# Minibinder mutations at a helix and loop surface of a DNA ligase family protein

A lone histidine sits in a loop of the target site, near a helix that mixes leucines with charged side chains. The target was an ATP-dependent DNA ligase family profile domain-containing protein from Micrococcaceae, possibly a single domain of it.

Target sequence: MKWDGFRTVCLVGTGGVSLMSRQNKDLGRYFPDLVVAAAEQIPPGCVVDGEAVIWSGGRLDFDALQRRLVTSKAALPALVRELPASFVAFDVLAVAGHDTRMVPLSERRALLEELARDWSAPLTSPP

Starting minibinder, 63 residues: MNTFTDESPKKIVRAERRIIDGKKYLALYIFDKKTGKEKREFIPVKNPFPGFIKALIRLLLLQ

Computed backbone of the complex, before any changes:
Amino acid sequence: MKWDGFRTVCLVGTGGVSLMSRQNKDLGRYFPDLVVAAAEQIPPGCVVDGEAVIWSGGRLDFDALQRRLVTSKAALPALVRELPASFVAFDVLAVAGHDTRMVPLSERRALLEELARDWSAPLTSPP
Amino acid sequence: MNTFTDESPKKIVRAERRIIDGKKYLALYIFDKKTGKEKREFIPVKNPFPGFIKALIRLLLLQ
């Protein structure tokens, strides 16, 4: 199933969280909700591949997601509260500083499932 | 529980929570059965969830 979202790589370091788009731009300023959640729930040295999405009206709302990118710094907190984002993880690219990209996909899925076992919203990893 | 251990045909990995100089770490001891040598890694993590520890051990056993 394809997600209507921003393909996003979440990099968690001791100095903070980066949310990198396909165009190699840091989206962290626009998704403080995801940055805070990743910092709290993903250990340092992990790199997680997924999609940033927004649910509204019982479905994925790509227009709401795009509003994040054009909303001023002053207006953003209200938008975050009204239309909270989620991060849907589907792969793991590093665990605790160890690159996992050469690991077979089935094993990377198993690593991600263990990592996500105790996640709470807005982080999720569907089967 | 402060200690996790698992193994593959090639390796034994033991992980334990440690406090070194007042800071919390996950200590990893990776024993290579073929060479008889042990590698050590220390990862600064406050309260690693068991899922994270098990994922890391699984990864180290694959390498």

All structures and binding effects described here were predicted by computation, and none was measured. Each variant was made from and compared with the baseline, the best design up to that point. Mutations were always in the binder and were carried forward only where stated.

## The binder helix

Mutating leucine 59 to asparagine was predicted to impair binding. Neither this variant nor the starting design could be placed reliably on the target, so contacts offered no explanation.

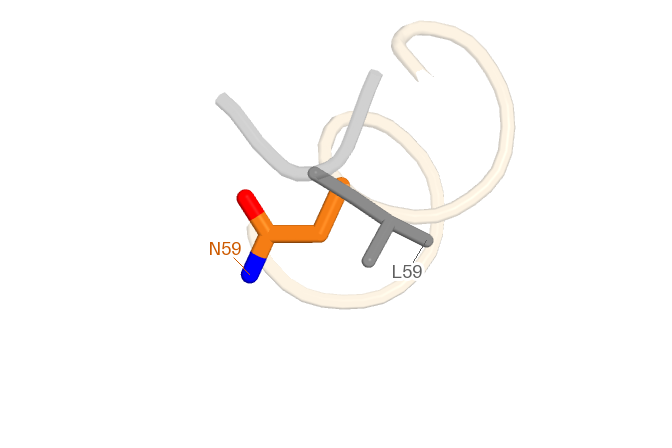
Leucine 59 (gray) to asparagine (orange), with the old binder laid onto the new pose and no target residue (blue in other close-ups) near enough to draw. Only one of the repeated predictions is pictured each time, with dashes for its possible hydrogen bonds; a bond that most other predictions lack is treated as absent in the text.

Mutating leucine 59 to isoleucine gave a large predicted gain and set a new baseline. The binder now took a well-defined pose, with Ile59 against the target's Thr100, Val103, Glu107 and Leu111. Since the two side chains are isomers, shape probably mattered: isoleucine branches closer to the backbone.

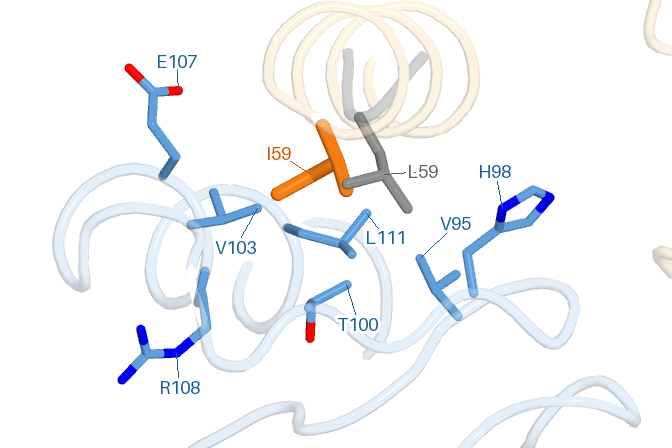
Leucine 59 to isoleucine, among target residues including Thr100, Val103, Glu107 and Leu111.

Changing arginine 58 to glutamine was predicted to be severely damaging. Arg58 had lain against the target's Glu107 and formed a salt bridge with it. Neutral glutamine could not supply that charge pairing, which may explain why the pose became uncertain.

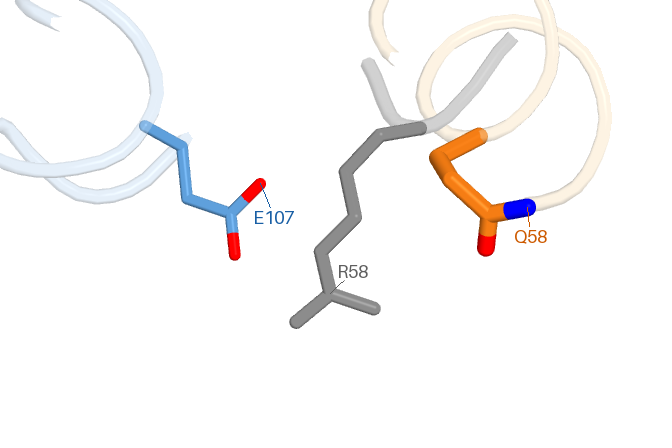
Arginine 58 to glutamine, with target Glu107.

The variant with leucine 62 mutated to valine ranked far lower. Leu62 had touched both Val103 and Glu107 of the target, whereas the shorter valine reached only Val103. A hydrogen bond from binder Asn47 to target Asp118 also disappeared.

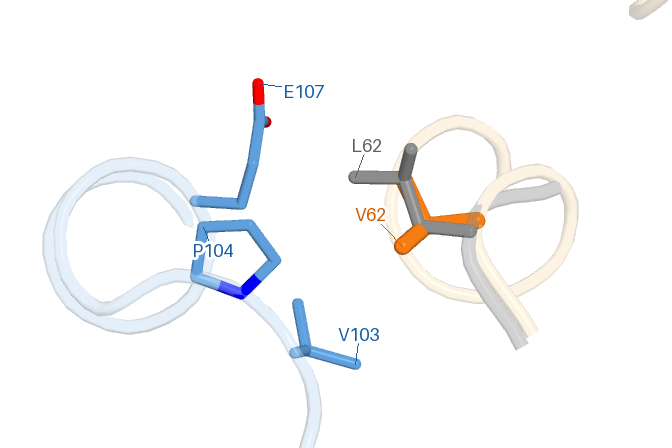
Leucine 62 to valine, with target Val103, Pro104 and Glu107.

Changing arginine 58 to glutamate was predicted to weaken binding greatly. No dependable pose remained, plausibly because a negative charge now stood where a positive one had paired with target Glu107.

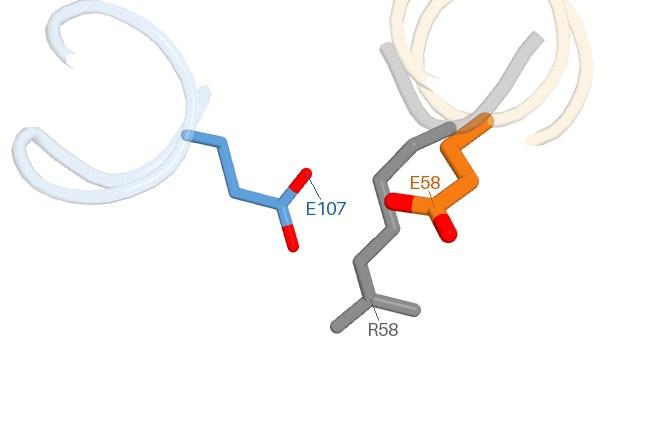
Arginine 58 to glutamate, with target Glu107.

## Around the histidine loop

Mutating glutamate 41 to leucine together with lysine 46 to leucine produced a large predicted loss. In the binder's fourth strand, Glu41 had rested on target His98 and hydrogen-bonded to it, while loop residue Lys46 had bonded to the backbone of target Glu40. Leucine side chains can make neither bond. The pose became unreliable, but neither mutation could be singled out.

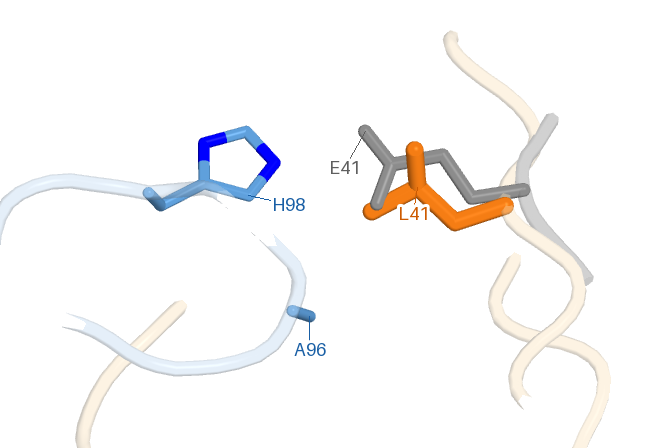
Glutamate 41 to leucine, with target Ala96 and His98.

Mutating phenylalanine 49 to serine together with glutamine 63 to asparagine was predicted to be advantageous, and both entered the baseline. In a binder loop, Phe49 had leaned on target Arg117, whereas Ser49 only grazed Glu114. The terminal Asn63 kept glutamine's hydrogen bond to the target's Asp99 backbone and added contact with Val103.

Elsewhere, binder Val45 and Ile59 reached target Pro43 and Arg108, respectively, while hydrogen bonds from Asn47 to target Asp118 and from the Phe52 backbone to target Glu114 were lost. Better packing may have outweighed those losses, though the gain could be assigned only to the pair.

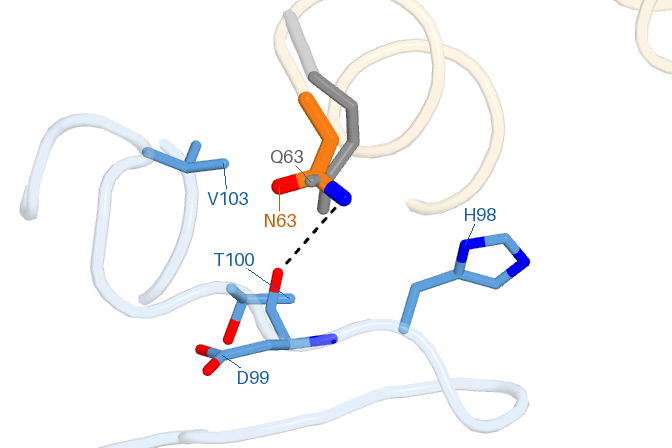
Glutamine 63 to asparagine, with target His98, Asp99, Thr100 and Val103.

Changing leucine 60 to glycine was predicted to impair binding severely. Leu60 had packed against target His98, and without it the binder had no settled placement. Glycine both removed that side chain and may have loosened the binder's helix.

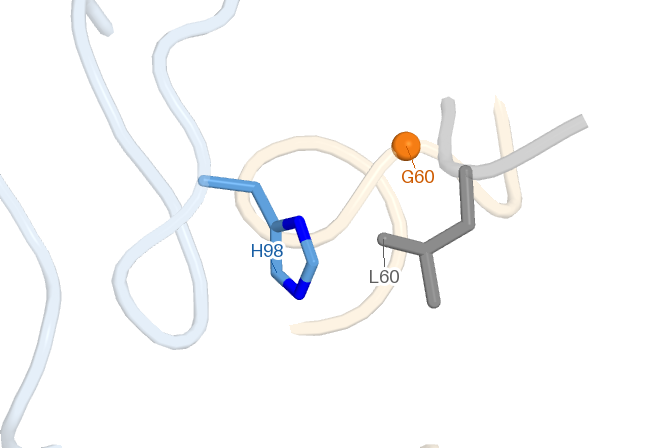
Leucine 60 to glycine, laid onto the earlier design's pose, with target His98.

Changing glutamate 41 to threonine was predicted to be tolerated, ranking about level, and the baseline kept Glu41. Threonine exchanged the contacts with target His98 for packing against Ala96. Binder Ile30 now met His98 and the Phe52 backbone regained its bond to target Glu114, although Asn63 drew away from target Val103. The hydrogen bond to His98 thus appeared dispensable.

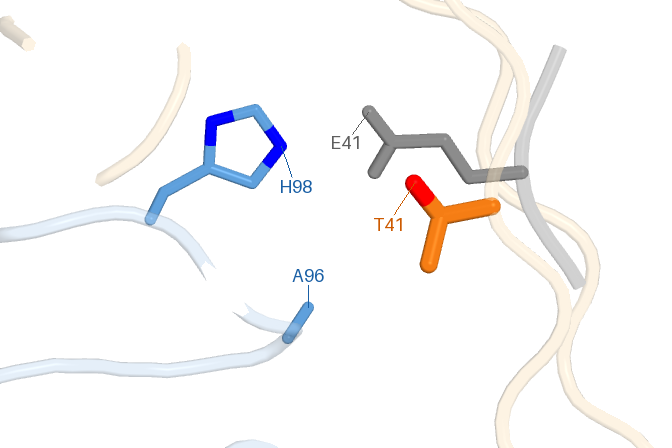
Glutamate 41 to threonine, with target Ala96 and His98.

## The face of the target helix

Mutating phenylalanine 52 to serine caused a large predicted loss. From the binder's helix, the ring had covered the target's Leu111 and Leu115. Small, polar serine presumably could not bury that hydrophobic surface, and no reliable pose emerged.

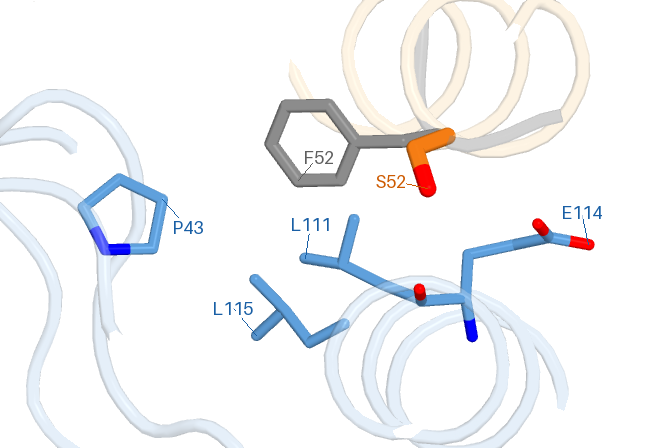
Phenylalanine 52 to serine, laid onto the earlier design's pose, with target Pro43, Leu111, Glu114 and Leu115.

The variant with alanine 55 mutated to arginine ranked lower. This helix position kept its contact with target Leu111, adding Ala110 and a salt bridge to Glu107, and binder Phe52 reached target Val95. However, Ile59 parted from target Arg108 and Leu62 from target Val103, suggesting that the added bulk disturbed packing farther along the helix.

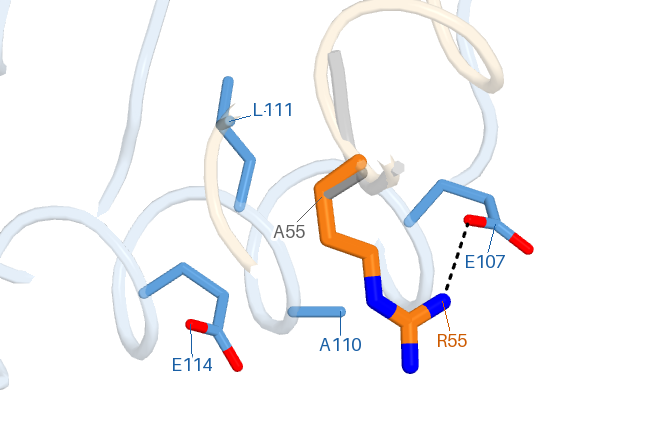
Alanine 55 to arginine, with target Glu107, Ala110, Leu111 and Glu114.

## The binder strands and neighbouring helix

Changing isoleucine 43 to phenylalanine was predicted to strengthen binding, and this variant became the baseline. From the fourth strand, Ile43 had contacted only target Ala96. The larger ring also reached the target's Pro43, Cys46 and Val95, apparently covering this nonpolar patch more fully. Binder Ser49 and the Phe52 backbone both gained hydrogen bonds to target Glu114.

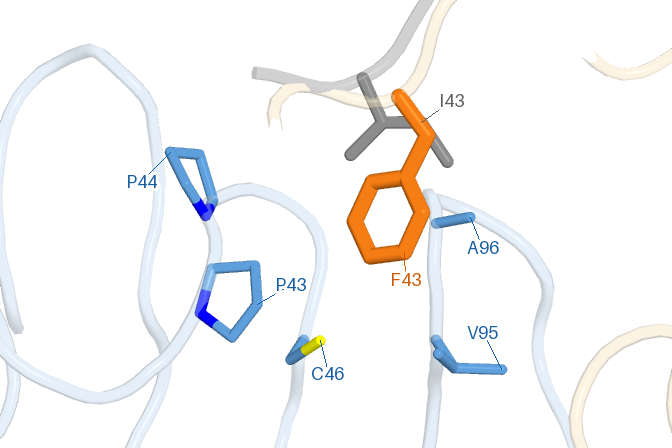
Isoleucine 43 to phenylalanine, with target Pro43, Pro44, Cys46, Val95 and Ala96.

Combining isoleucine 30 to serine with isoleucine 59 to tryptophan was predicted to be highly damaging. Ile30, in the third strand, had only brushed target His98, whereas Ile59 had nestled among the target's Thr100, Val103, Glu107, Arg108 and Leu111. The variant lacked a trustworthy pose. Crowding by tryptophan was a plausible cause, but its effect was not isolated.

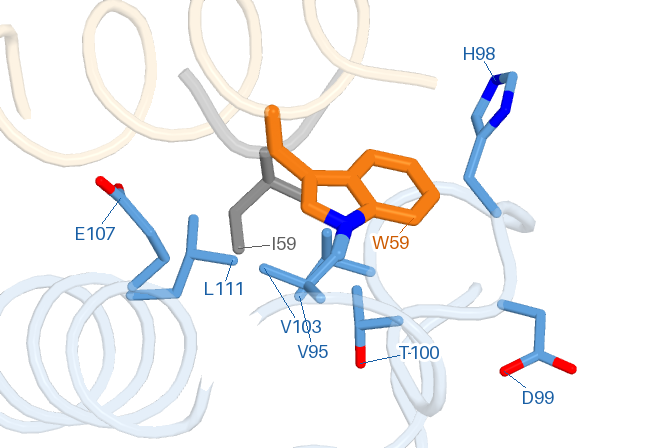
Isoleucine 59 to tryptophan, with target residues including His98, Thr100, Val103 and Leu111.

Combining phenylalanine 43 to isoleucine with arginine 58 to lysine gave a predicted loss. Binder position 43 again touched only target Ala96, and Ser49 lost its bond to target Glu114. Lys58 retained the salt bridge to target Glu107 and also packed against it. Giving up the ring could account for the decline, leaving lysine's own effect unresolved.

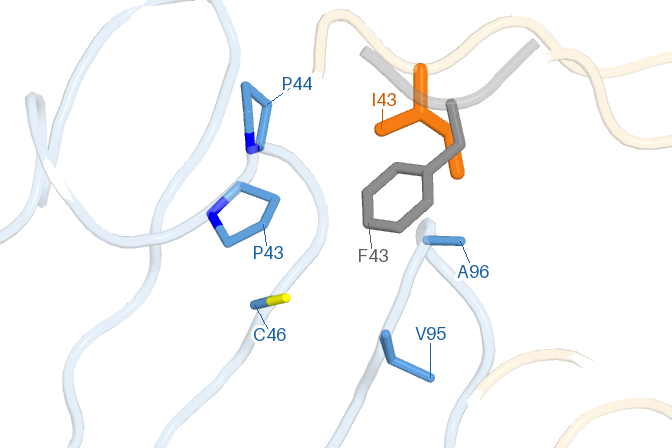
Phenylalanine 43 to isoleucine, with target Pro43, Pro44, Cys46, Val95 and Ala96.

## Along the binder helix to the C-terminus

Mutating glycine 51 to arginine was predicted to weaken binding sharply. Glycine had scarcely met target Glu114, and arginine pressed against it without forming a salt bridge. The binder's Phe52 backbone lost its bond to Glu114, and Ile59 lost contact with target Glu107 and Arg108. The long side chain may have shifted the helix.

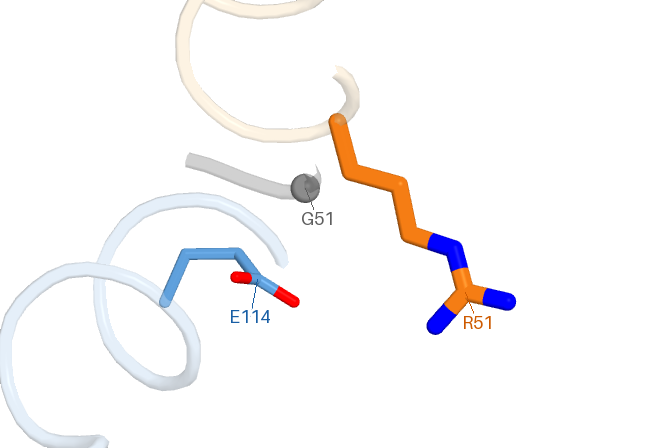
Glycine 51 to arginine, with target Glu114.

The variant with isoleucine 59 mutated to phenylalanine ranked far lower. On the target, the ring still touched Thr100, Val103 and Leu111 but traded Glu107 and Arg108 in the helix for His98 and Asp99 in the loop. Binder Ser49 also lost its bond to target Glu114. As with leucine, hydrophobicity alone seemed insufficient here.

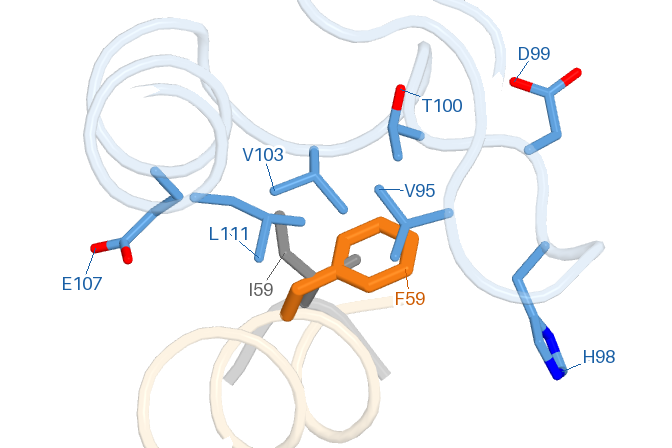
Isoleucine 59 to phenylalanine, with target residues including His98, Asp99, Glu107 and Leu111.

Changing asparagine 63 to tyrosine was predicted to impair binding. Tyrosine preserved the interactions with target Asp99 and Val103 and added a hydrogen bond to the Thr100 backbone. Yet Ile59 separated from target Thr100 and Arg108, and Leu62 from target Val103, so the ring appeared to be accommodated at the expense of helix packing.

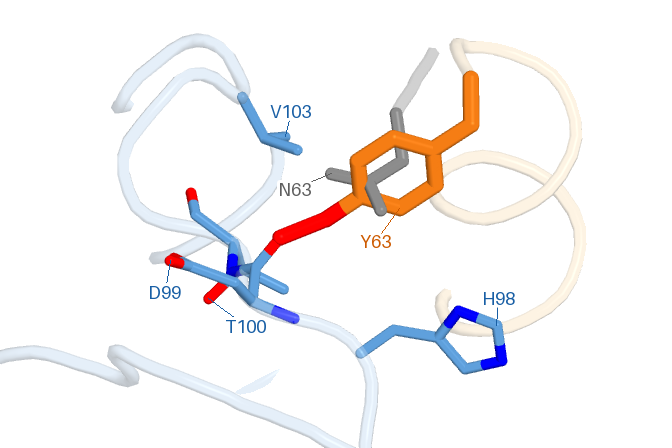
Asparagine 63 to tyrosine, with target His98, Asp99, Thr100 and Val103.

## The whole interface

The best design carried leucine 59 to isoleucine, phenylalanine 49 to serine, glutamine 63 to asparagine and isoleucine 43 to phenylalanine. It ranked far higher than the start and had a confidently predicted interface.

Its sequence: MNTFTDESPKKIVRAERRIIDGKKYLALYIFDKKTGKEKREFFPVKNPSPGFIKALIRILLLN

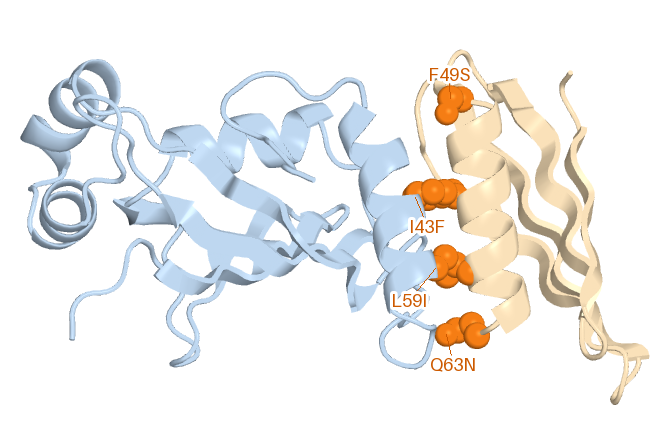
The final complex, with the target pale blue, the binder pale orange and side chains that differ from the start as orange spheres.

The predictions favored a closely fitted hydrophobic helix face on the binder: isoleucine at 59 between the target's loop and helix, phenylalanine at 52 over target Leu111 and Leu115, and leucines at 60 and 62 against target His98 and Val103. They also favored a positive charge at 58 for target Glu107 and an aromatic ring at 43 for the patch around target Val95. Serine at 49 and asparagine at 63 were preferred as a pair, while position 41 accepted glutamate or threonine.

The predictions disfavored trimming the hydrophobic side chains at 52, 60 and 62, removing or reversing the charge at 58, and adding bulk at 51, 55, 59 or 63. Even a new salt bridge or hydrogen bond came with a predicted loss when the packing around the binder's Ile59 was disturbed.